The site on this bacterial YdhG-like domain-containing protein poses a mixed chemical problem. Its strands present small hydrophobic side chains and exposed backbone among lysines and arginines, while the surrounding loops add a tryptophan and more charge. A binder has to cover the nonpolar surface without stranding polar groups away from water. All structures and binding changes here are computational predictions, not observations.

Target: MTNRNKAVDAFMKTLEHPRKAEVERIRALILGLDKDIQERIKWNAPSFGPGQEDRVTFRLAPKGKLQLIFHRGAKAKDAAGFAFEDPSGLLQWAAKDRAVLELGEAEAVKPQVLGELVRRWMAATREG

Starting nanobody: EVQLVESGGGLVQAGGSLRLSCVASGIDVSESMLAWYRQPPGNERDWVATIFEGELSYADSVKGRFTVSRDNAKNTLYLQMNSLEPEDTATYYCWDAFDKIWGQGTLVTVSS

Structure prediction before any mutation:
């Protein structure tokens, strides 16, 4: 994939996480959604978004909990009028425009569902 | 084990101020996604404010009046509430979004 980043590759090479293989699979899934999706390291984890933006970022808990943070970047944005419909019901909302997706071990999120969710989030948070 | 303990609630006159505290254990507040919610009597919990990695977000109803902050040395999240109105009357809860843990709540009553 032409949108891979050497810094993220280096981070993954040294990552010690029990679900590292799943992290790599999800990374590949997200990067495959659109050529304009770029990756970098943010909050000590792989992070994805169009161009230079961060919109979906891993949370890599040491005890093997694996989560994705759905957000609008480092700078606070006005959440008034922001709306996002999640037909999957998988997002746990922590703010009007910020949510956490749990990537459970026993019932893996289907790749098609995850990909659609990420794609829709990036479309909804495009340019702010 | 993650635990969140709220304190600082009480009775306050409209226009007054109050500071709530949420003391955490089992997590590091500096690396956590923490939020304040409130539940008015007879109503559902409403989101108030969230802090994560220096990102701050506020519900429209409290923007400009409430400020969330944290003291990493005390592992404590704060909610400074100014210009309080009777509609701010609620039980206020601290929530850890990553571990999905709620505190037990602290009651704020704003009298006119």
């Amino acid at each position: 994939m032409t949108n891979r980043n050497k810094a993220v590759d280096a981070f993954m090479k040294t990552l010690e996480h029990p679900r590292k293989a799943e992290v790599e699979r999800i990374r590949a899934l997200i990067l495959g959604l659109d050529k304009d999706i770029q990756e970098r390291i943010k909050w000590n984890a792989p992070s994805f978004g169009p161009g230079q933006e961060d919109r979906v970022t891993f949370r890599l808990a040491p005890k093997g909990k694996l989560q994705l943070i759905f957000h609008r970047g480092a700078k606070a944005k006005d959440a008034a009028g922001f709306a996002f419909e999640d037909p999957s019901g998988l997002l746990q909302w922590a703010a009007k425009d910020r949510a956490v997706l749990e990537l459970g071990e026993a019932e893996a999120v289907k790749p098609q569902v995850l990909g659609e969710l990420v794609r829709r989030w990036m479309a909804a948070t495009r340019e702010g | 084990e993650v635990q969140l303990v709220e304190s600082g609630g009480g009775l306050v006159q409209a226009g007054g101020s109050l500071r709530l505290s949420c003391v955490a254990s089992g997590i590091d507040v500096s690396e956590s996604m923490l939020a304040w919610y409130r539940q008015p009597p007879g109503n559902e919990r409403d989101w108030v404010a969230t802090i994560f990695e220096g990102e701050l977000s506020y519900a429209d109803s409290v923007k400009g009046r409430f400020t969330v902050s944290r003291d990493n040395a005390k592992n404590t999240l704060y909610l400074q509430m100014n210009s309080l109105e009777p509609e701010d009357t609620a039980t206020y809860y601290c929530w850890d979004a990553f571990d999905k843990i709620w505190g037990q709540g602290t009651l704020v009553t704003v009298s006119s």

Numbering runs sequentially along each chain, without an antibody scheme. Substitutions are always in the binder, and each design is built on the reference, meaning the best design so far, initially the starting nanobody.

With M33L and D99E, predicted binding is about the same. M33 in CDR1 reaches target I69, A94, R98 and V100, whereas leucine keeps only A94. In CDR3, E99 preserves the salt bridge to target K65, although binder K100 loses its bridge to target E102. These conservative substitutions appear tolerable together, and the reference stands.

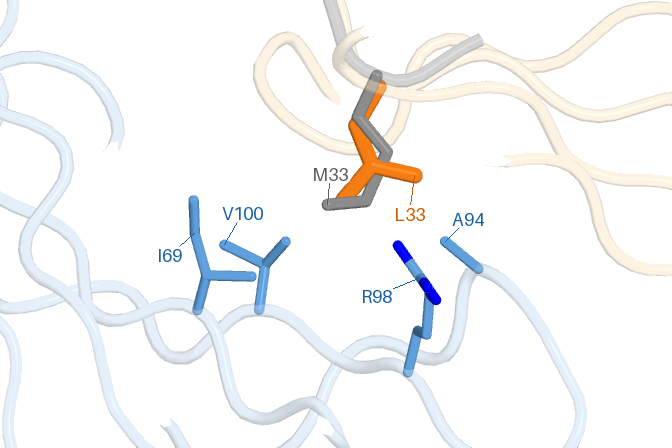
M33L beside target I69, A94, R98 and V100, with the old side chain gray, the new one orange and target residues blue. These views use one predicted model apiece and draw its polar contacts as dashes; some don't hold up in repeat predictions, and the text doesn't count them.

In silico, E31G, F52K and S57A should sharply lower affinity. The variant cannot be placed reliably, so only the old contacts guide interpretation. E31 and S57 merely graze the target, while F52 in CDR2 lies against target W43 and I69. Putting a charge on that hydrophobic surface is a plausible cause, though it is not isolated.

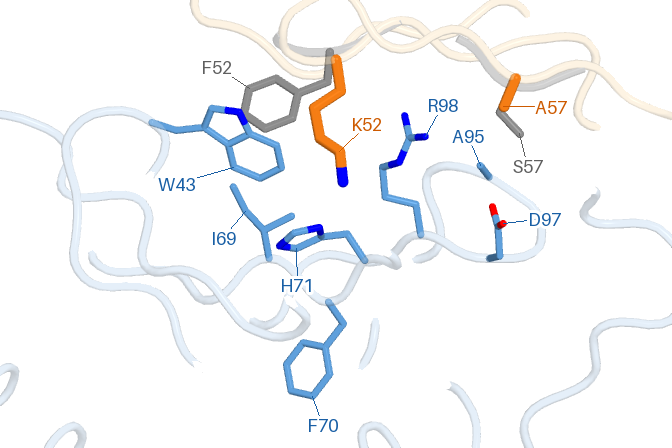
F52K and S57A laid onto the reference pose, near target W43, I69, A95 and D97.

Scoring T50W, E53L and L56F suggests much poorer binding, and no dependable complex emerges. In the reference, T50 sits against target A94 and hydrogen-bonds to its backbone, E53 touches target W43, and L56 is peripheral. Tryptophan may be too bulky for the close approach that threonine makes.

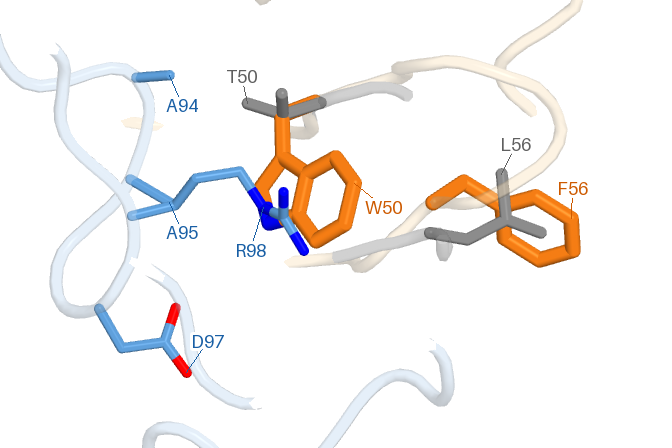
T50W and L56F with target A94, A95, D97 and R98.

Carrying M33D and K100R, the binder is predicted to be severely impaired relative to the reference, and its placement is uncertain. K100 had contacted target Q92 and E102, and arginine keeps its charge. Aspartate is the more drastic change, probably burying a carboxylate where methionine covered target I69, A94 and V100.

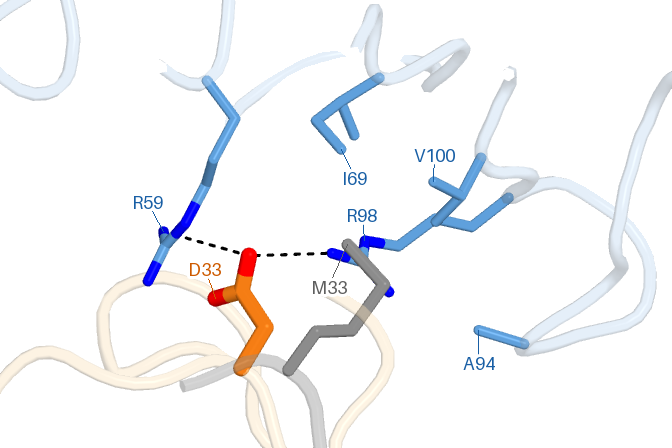
M33D among target R59, I69, A94, R98 and V100.

Introduced together, F52Y, L56A and K100R give a computed affinity that is roughly conserved, leaving the reference in place. Tyrosine retains the packing against target W43 and I69, A56 makes no lasting contact, and R100 keeps target Q92 but not the bridge to E102. Binder E55 trades a hydrogen bond to target A74 for a salt bridge to target K42. The tolerance of K100R here points to M33D as the previous design's problem.

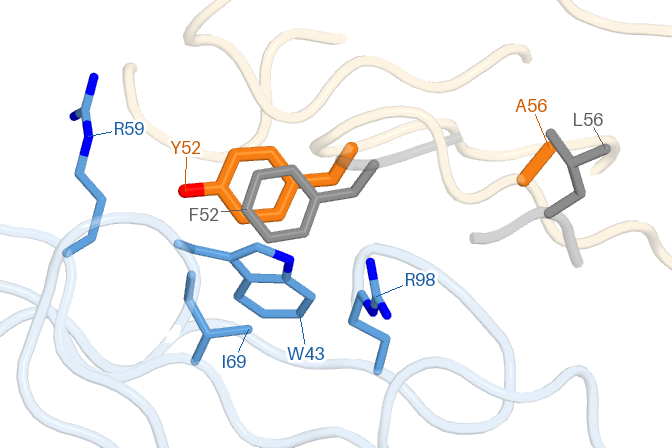
F52Y and L56A with target W43, R59, I69 and R98.

The next design combines E53K, W95F and K100R, and it is predicted to bind more strongly than the reference. K53 still rests on target W43 despite the charge reversal. F95 only brushes target W93, where tryptophan covered W93 and A94, and R100 again keeps target Q92 without the E102 bridge. Binder M33 and E55 also lose contact with target I69 and W43, respectively. These losses do not explain the gain. All three substitutions carry forward in the new reference.

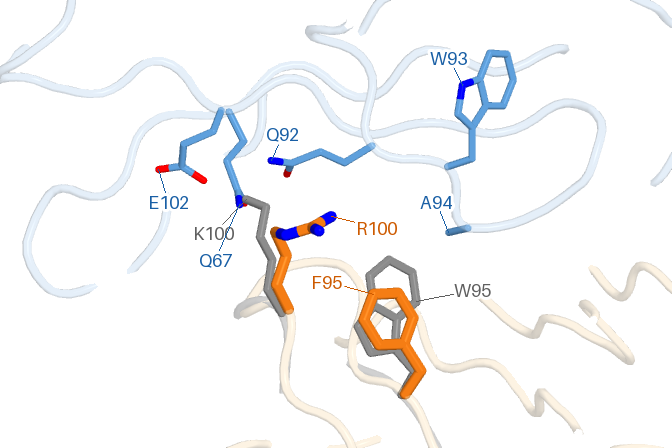
K100R and W95F near target Q92, W93, A94 and E102.

With F98Y, D99W and R100L, predicted binding suffers badly, and no trustworthy pose is found. In the reference, F98 lies against target R59, I69 and V100 while its backbone hydrogen-bonds to target K65 and Q67. D99 pairs with target K65, and R100 touches target Q92. Rewriting this stretch removes the salt bridge and may displace the backbone as well.

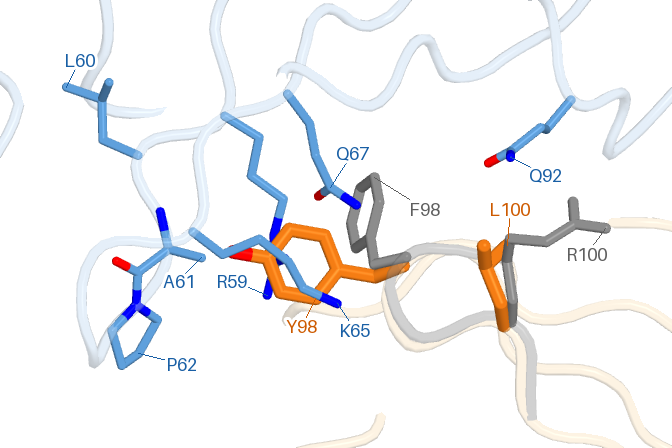
F98Y and R100L laid onto the reference pose, with target R59, K65, Q67 and Q92.

In silico, D99P and R100Y should greatly reduce affinity. The binding geometry is unresolved even though F98 is retained. Proline cannot replace the charge pairing with target K65, and it constrains the backbone right beside the hydrogen bonds of F98. Tyrosine in place of the arginine at target Q92 may also contribute.

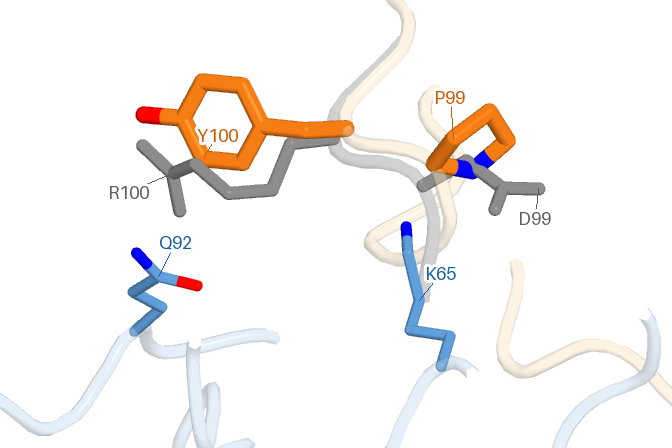
R100Y and D99P superimposed on the reference pose, beside target K65 and Q92.

Scoring T50I, S57L and D99E suggests far weaker binding. Isoleucine contacts target A94 and R98 but lacks the hydroxyl that bonded to the A94 backbone. Framework W47 of the binder loses its own bond to that backbone, and M33 slips off target R98 and V100. L57 gains target A76, while E99 keeps the bridge to target K65. The added nonpolar contact seems a poor exchange for hydrogen bonds at the strand.

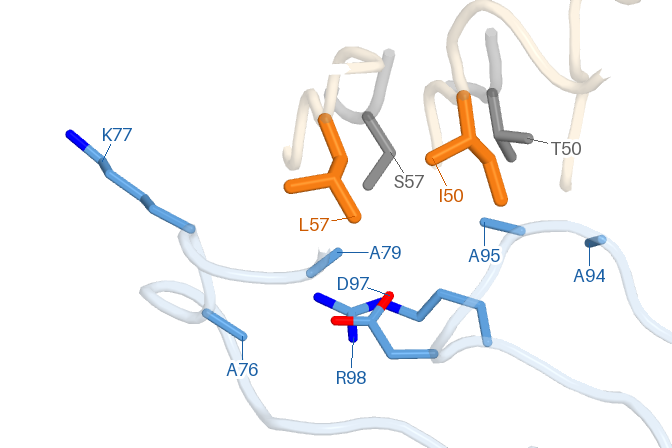
S57L and T50I with target A76, A94, A95, D97 and R98.

Carrying M33L, A97L and D99E, the binder is expected to be heavily impaired. A97 scarcely reached target A94 and V100, whereas leucine presses on both and on target Q92. Meanwhile L33 retains only target R98, E99 no longer bridges to target K65, and R100 leaves target Q92. A new bridge from binder D60 to target K96 does not compensate. Since M33L and D99E were tolerated on the starting nanobody, the likeliest reading is that L97 wedges its neighbours out of position.

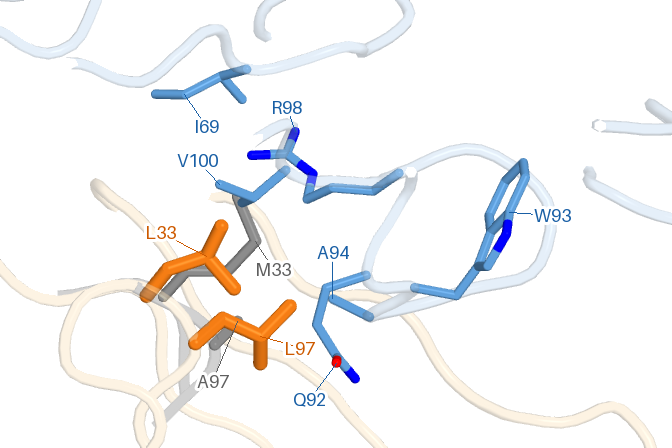
M33L and A97L among target I69, Q92, A94, R98 and V100.

Introduced into the binder, F52M and K53R give an improved computed affinity. Methionine keeps target W43 while giving up I69, and arginine lies on W43 as lysine did. Nearby, binder E55 regains contact with target W43 and adds a hydrogen bond to target H71. Binder W47 picks up target A79, while M33 loses target R98. A flexible side chain at 52 may let CDR2 settle more closely, though neither substitution is tested alone. This design becomes the reference.

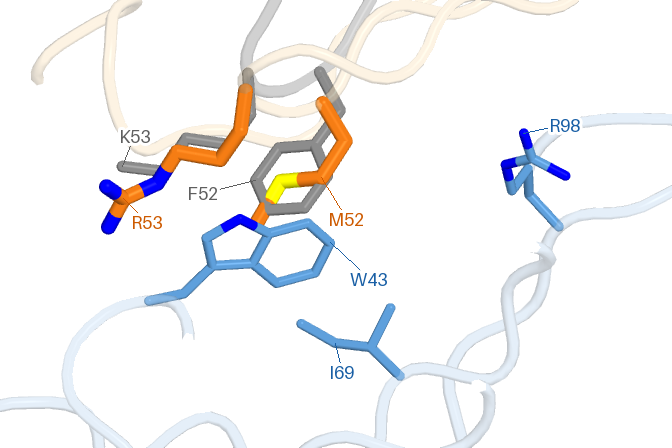
F52M and K53R beside target W43, I69 and R98.

Assessed against that reference, the variant with E55D, A97L and F98I is predicted to bind far less strongly, with no well-defined complex. E55 had hydrogen-bonded to target H71 and the backbone of G73 and A74, and paired with target R98. Aspartate may be too short to span this network. The design also repeats the bulky L97 and removes the ring lying on target R59, I69 and V100, so the cause cannot be narrowed down.

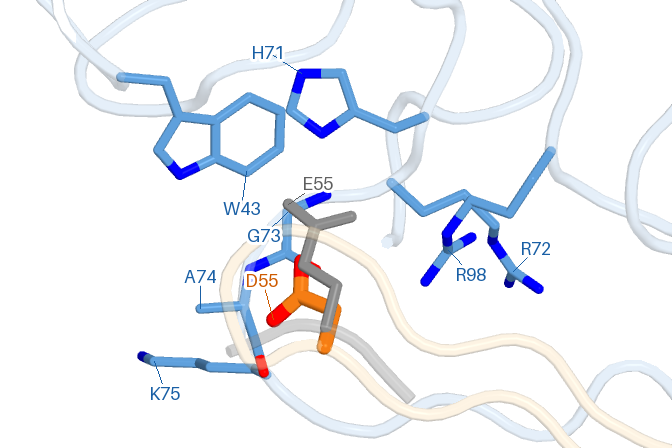
E55D laid onto the reference pose, with target W43, H71, G73, A74 and R98.

For A35P, F98L and R100L, modelled binding deteriorates steeply, and the binder's orientation is unclear. A35 hardly meets target A94, but proline there could distort the nanobody's own strand. Leucine at 98 offers less surface to target R59, I69 and V100, while leucine at 100 puts a nonpolar group by target Q92. Any of these could contribute.

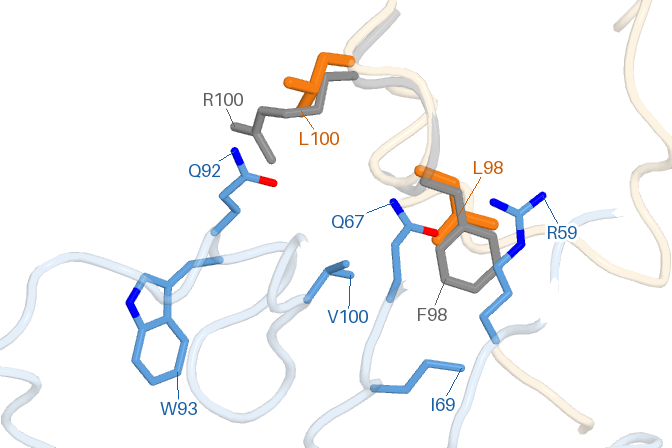
F98L and R100L superimposed on the reference pose, near target R59, I69, Q92 and V100.

In silico, E55G, F95Y and D99T should lower affinity by a wide margin. Glycine reduces the whole E55 network to a glancing contact with target A74. Threonine loses the bridge to target K65, and the backbone bond from binder F98 to K65 goes too. Y95 only skims target W93, as phenylalanine did, so the missing acidic side chains are the more probable explanation.

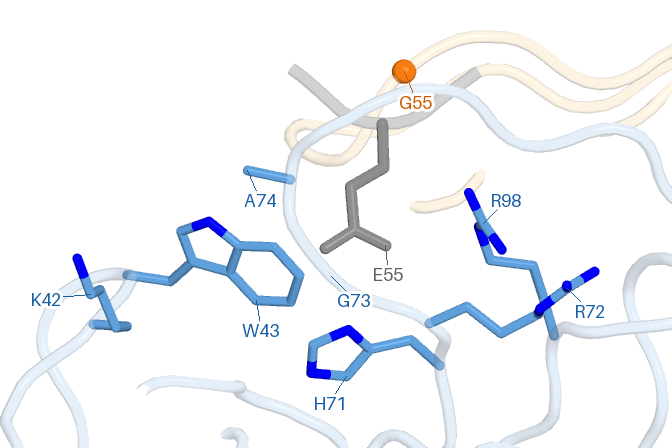
E55G with target W43, H71, G73, A74 and R98.

Scoring M33F, R53Y and A97V suggests poorer binding. F33 keeps target A94 and V100, valine now packs against the same pair, and Y53 stays on target W43. Binder Y37 gains a hydrogen bond to the backbone of target W93, but W47 shifts from target A79 and K96 toward A94, and E55 leaves target W43. Enlarging both residues over one small patch may crowd it, although the contacts give no clear answer.

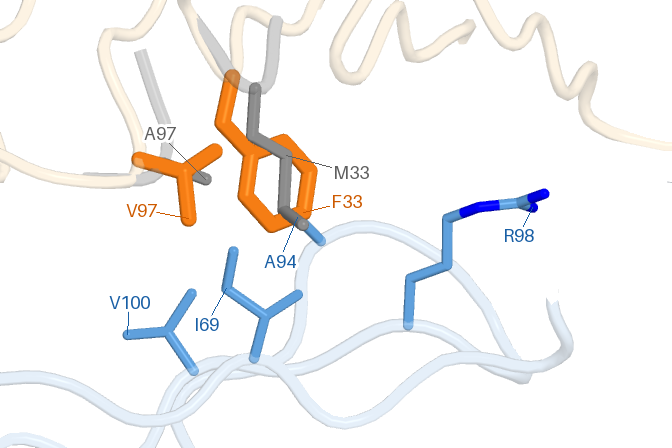
M33F and A97V over target I69, A94, R98 and V100.

Carrying T50I, G54A and F98H, the binder is predicted to be weaker than the reference. I50 again exchanges the hydrogen bond to target A94 for packing, and A54 remains marginal. Histidine hydrogen-bonds to target R59 and Q67 and still touches I69, but loses target V100 and the backbone bond to target K65. A polar ring may replace phenylalanine only in part, though T50I could also account for the decline.

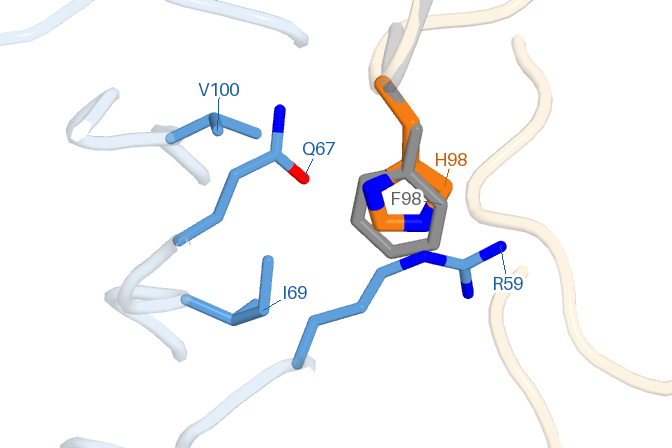
F98H beside target R59, Q67, I69 and V100.

The best design overall carries F52M, E53R, W95F and K100R relative to the start. It is predicted to bind far better than the starting nanobody, with a confidently modelled interface.

Final sequence: EVQLVESGGGLVQAGGSLRLSCVASGIDVSESMLAWYRQPPGNERDWVATIMRGELSYADSVKGRFTVSRDNAKNTLYLQMNSLEPEDTATYYCFDAFDRIWGQGTLVTVSS

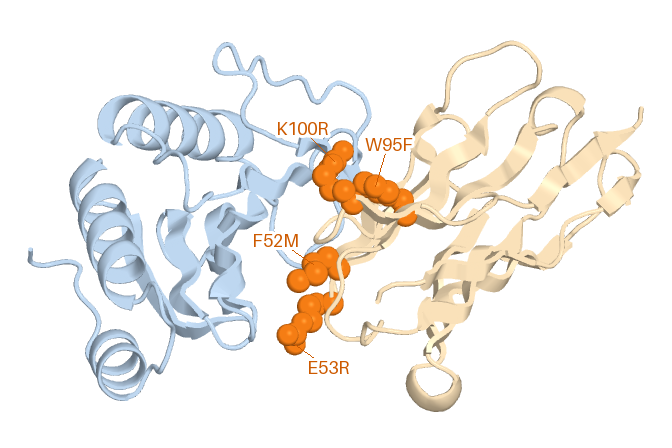
The final complex, with the target pale blue, the binder pale orange and side chains that differ from the start as orange spheres.

The predictions favor a binder that satisfies this target's exposed backbone and basic residues while covering its hydrophobic patch without crowding it. Because substitutions always come in groups, each positional preference is an inference. The polar anchors are binder T50 and W47 at the backbone of target A94, a full-length glutamate at 55 reaching the target's H71 to A74 loop and R98, and an acidic residue at 99 facing target K65. Binder F98 supplies both an aromatic surface and backbone hydrogen bonds, while a flexible, nonpolar M33 and a small A97 suit target A94 and V100.

The predicted gains come with methionine at 52 and a long basic side chain at 53, both on target W43, alongside binder F95 and R100. The predictions disfavor charge at 33 or 52, larger nonpolar residues at 50 or 97, proline at 35 or 99, a shortened 55 and replacement of F98. Extra contacts are a poor guide here when they cost the polar anchors.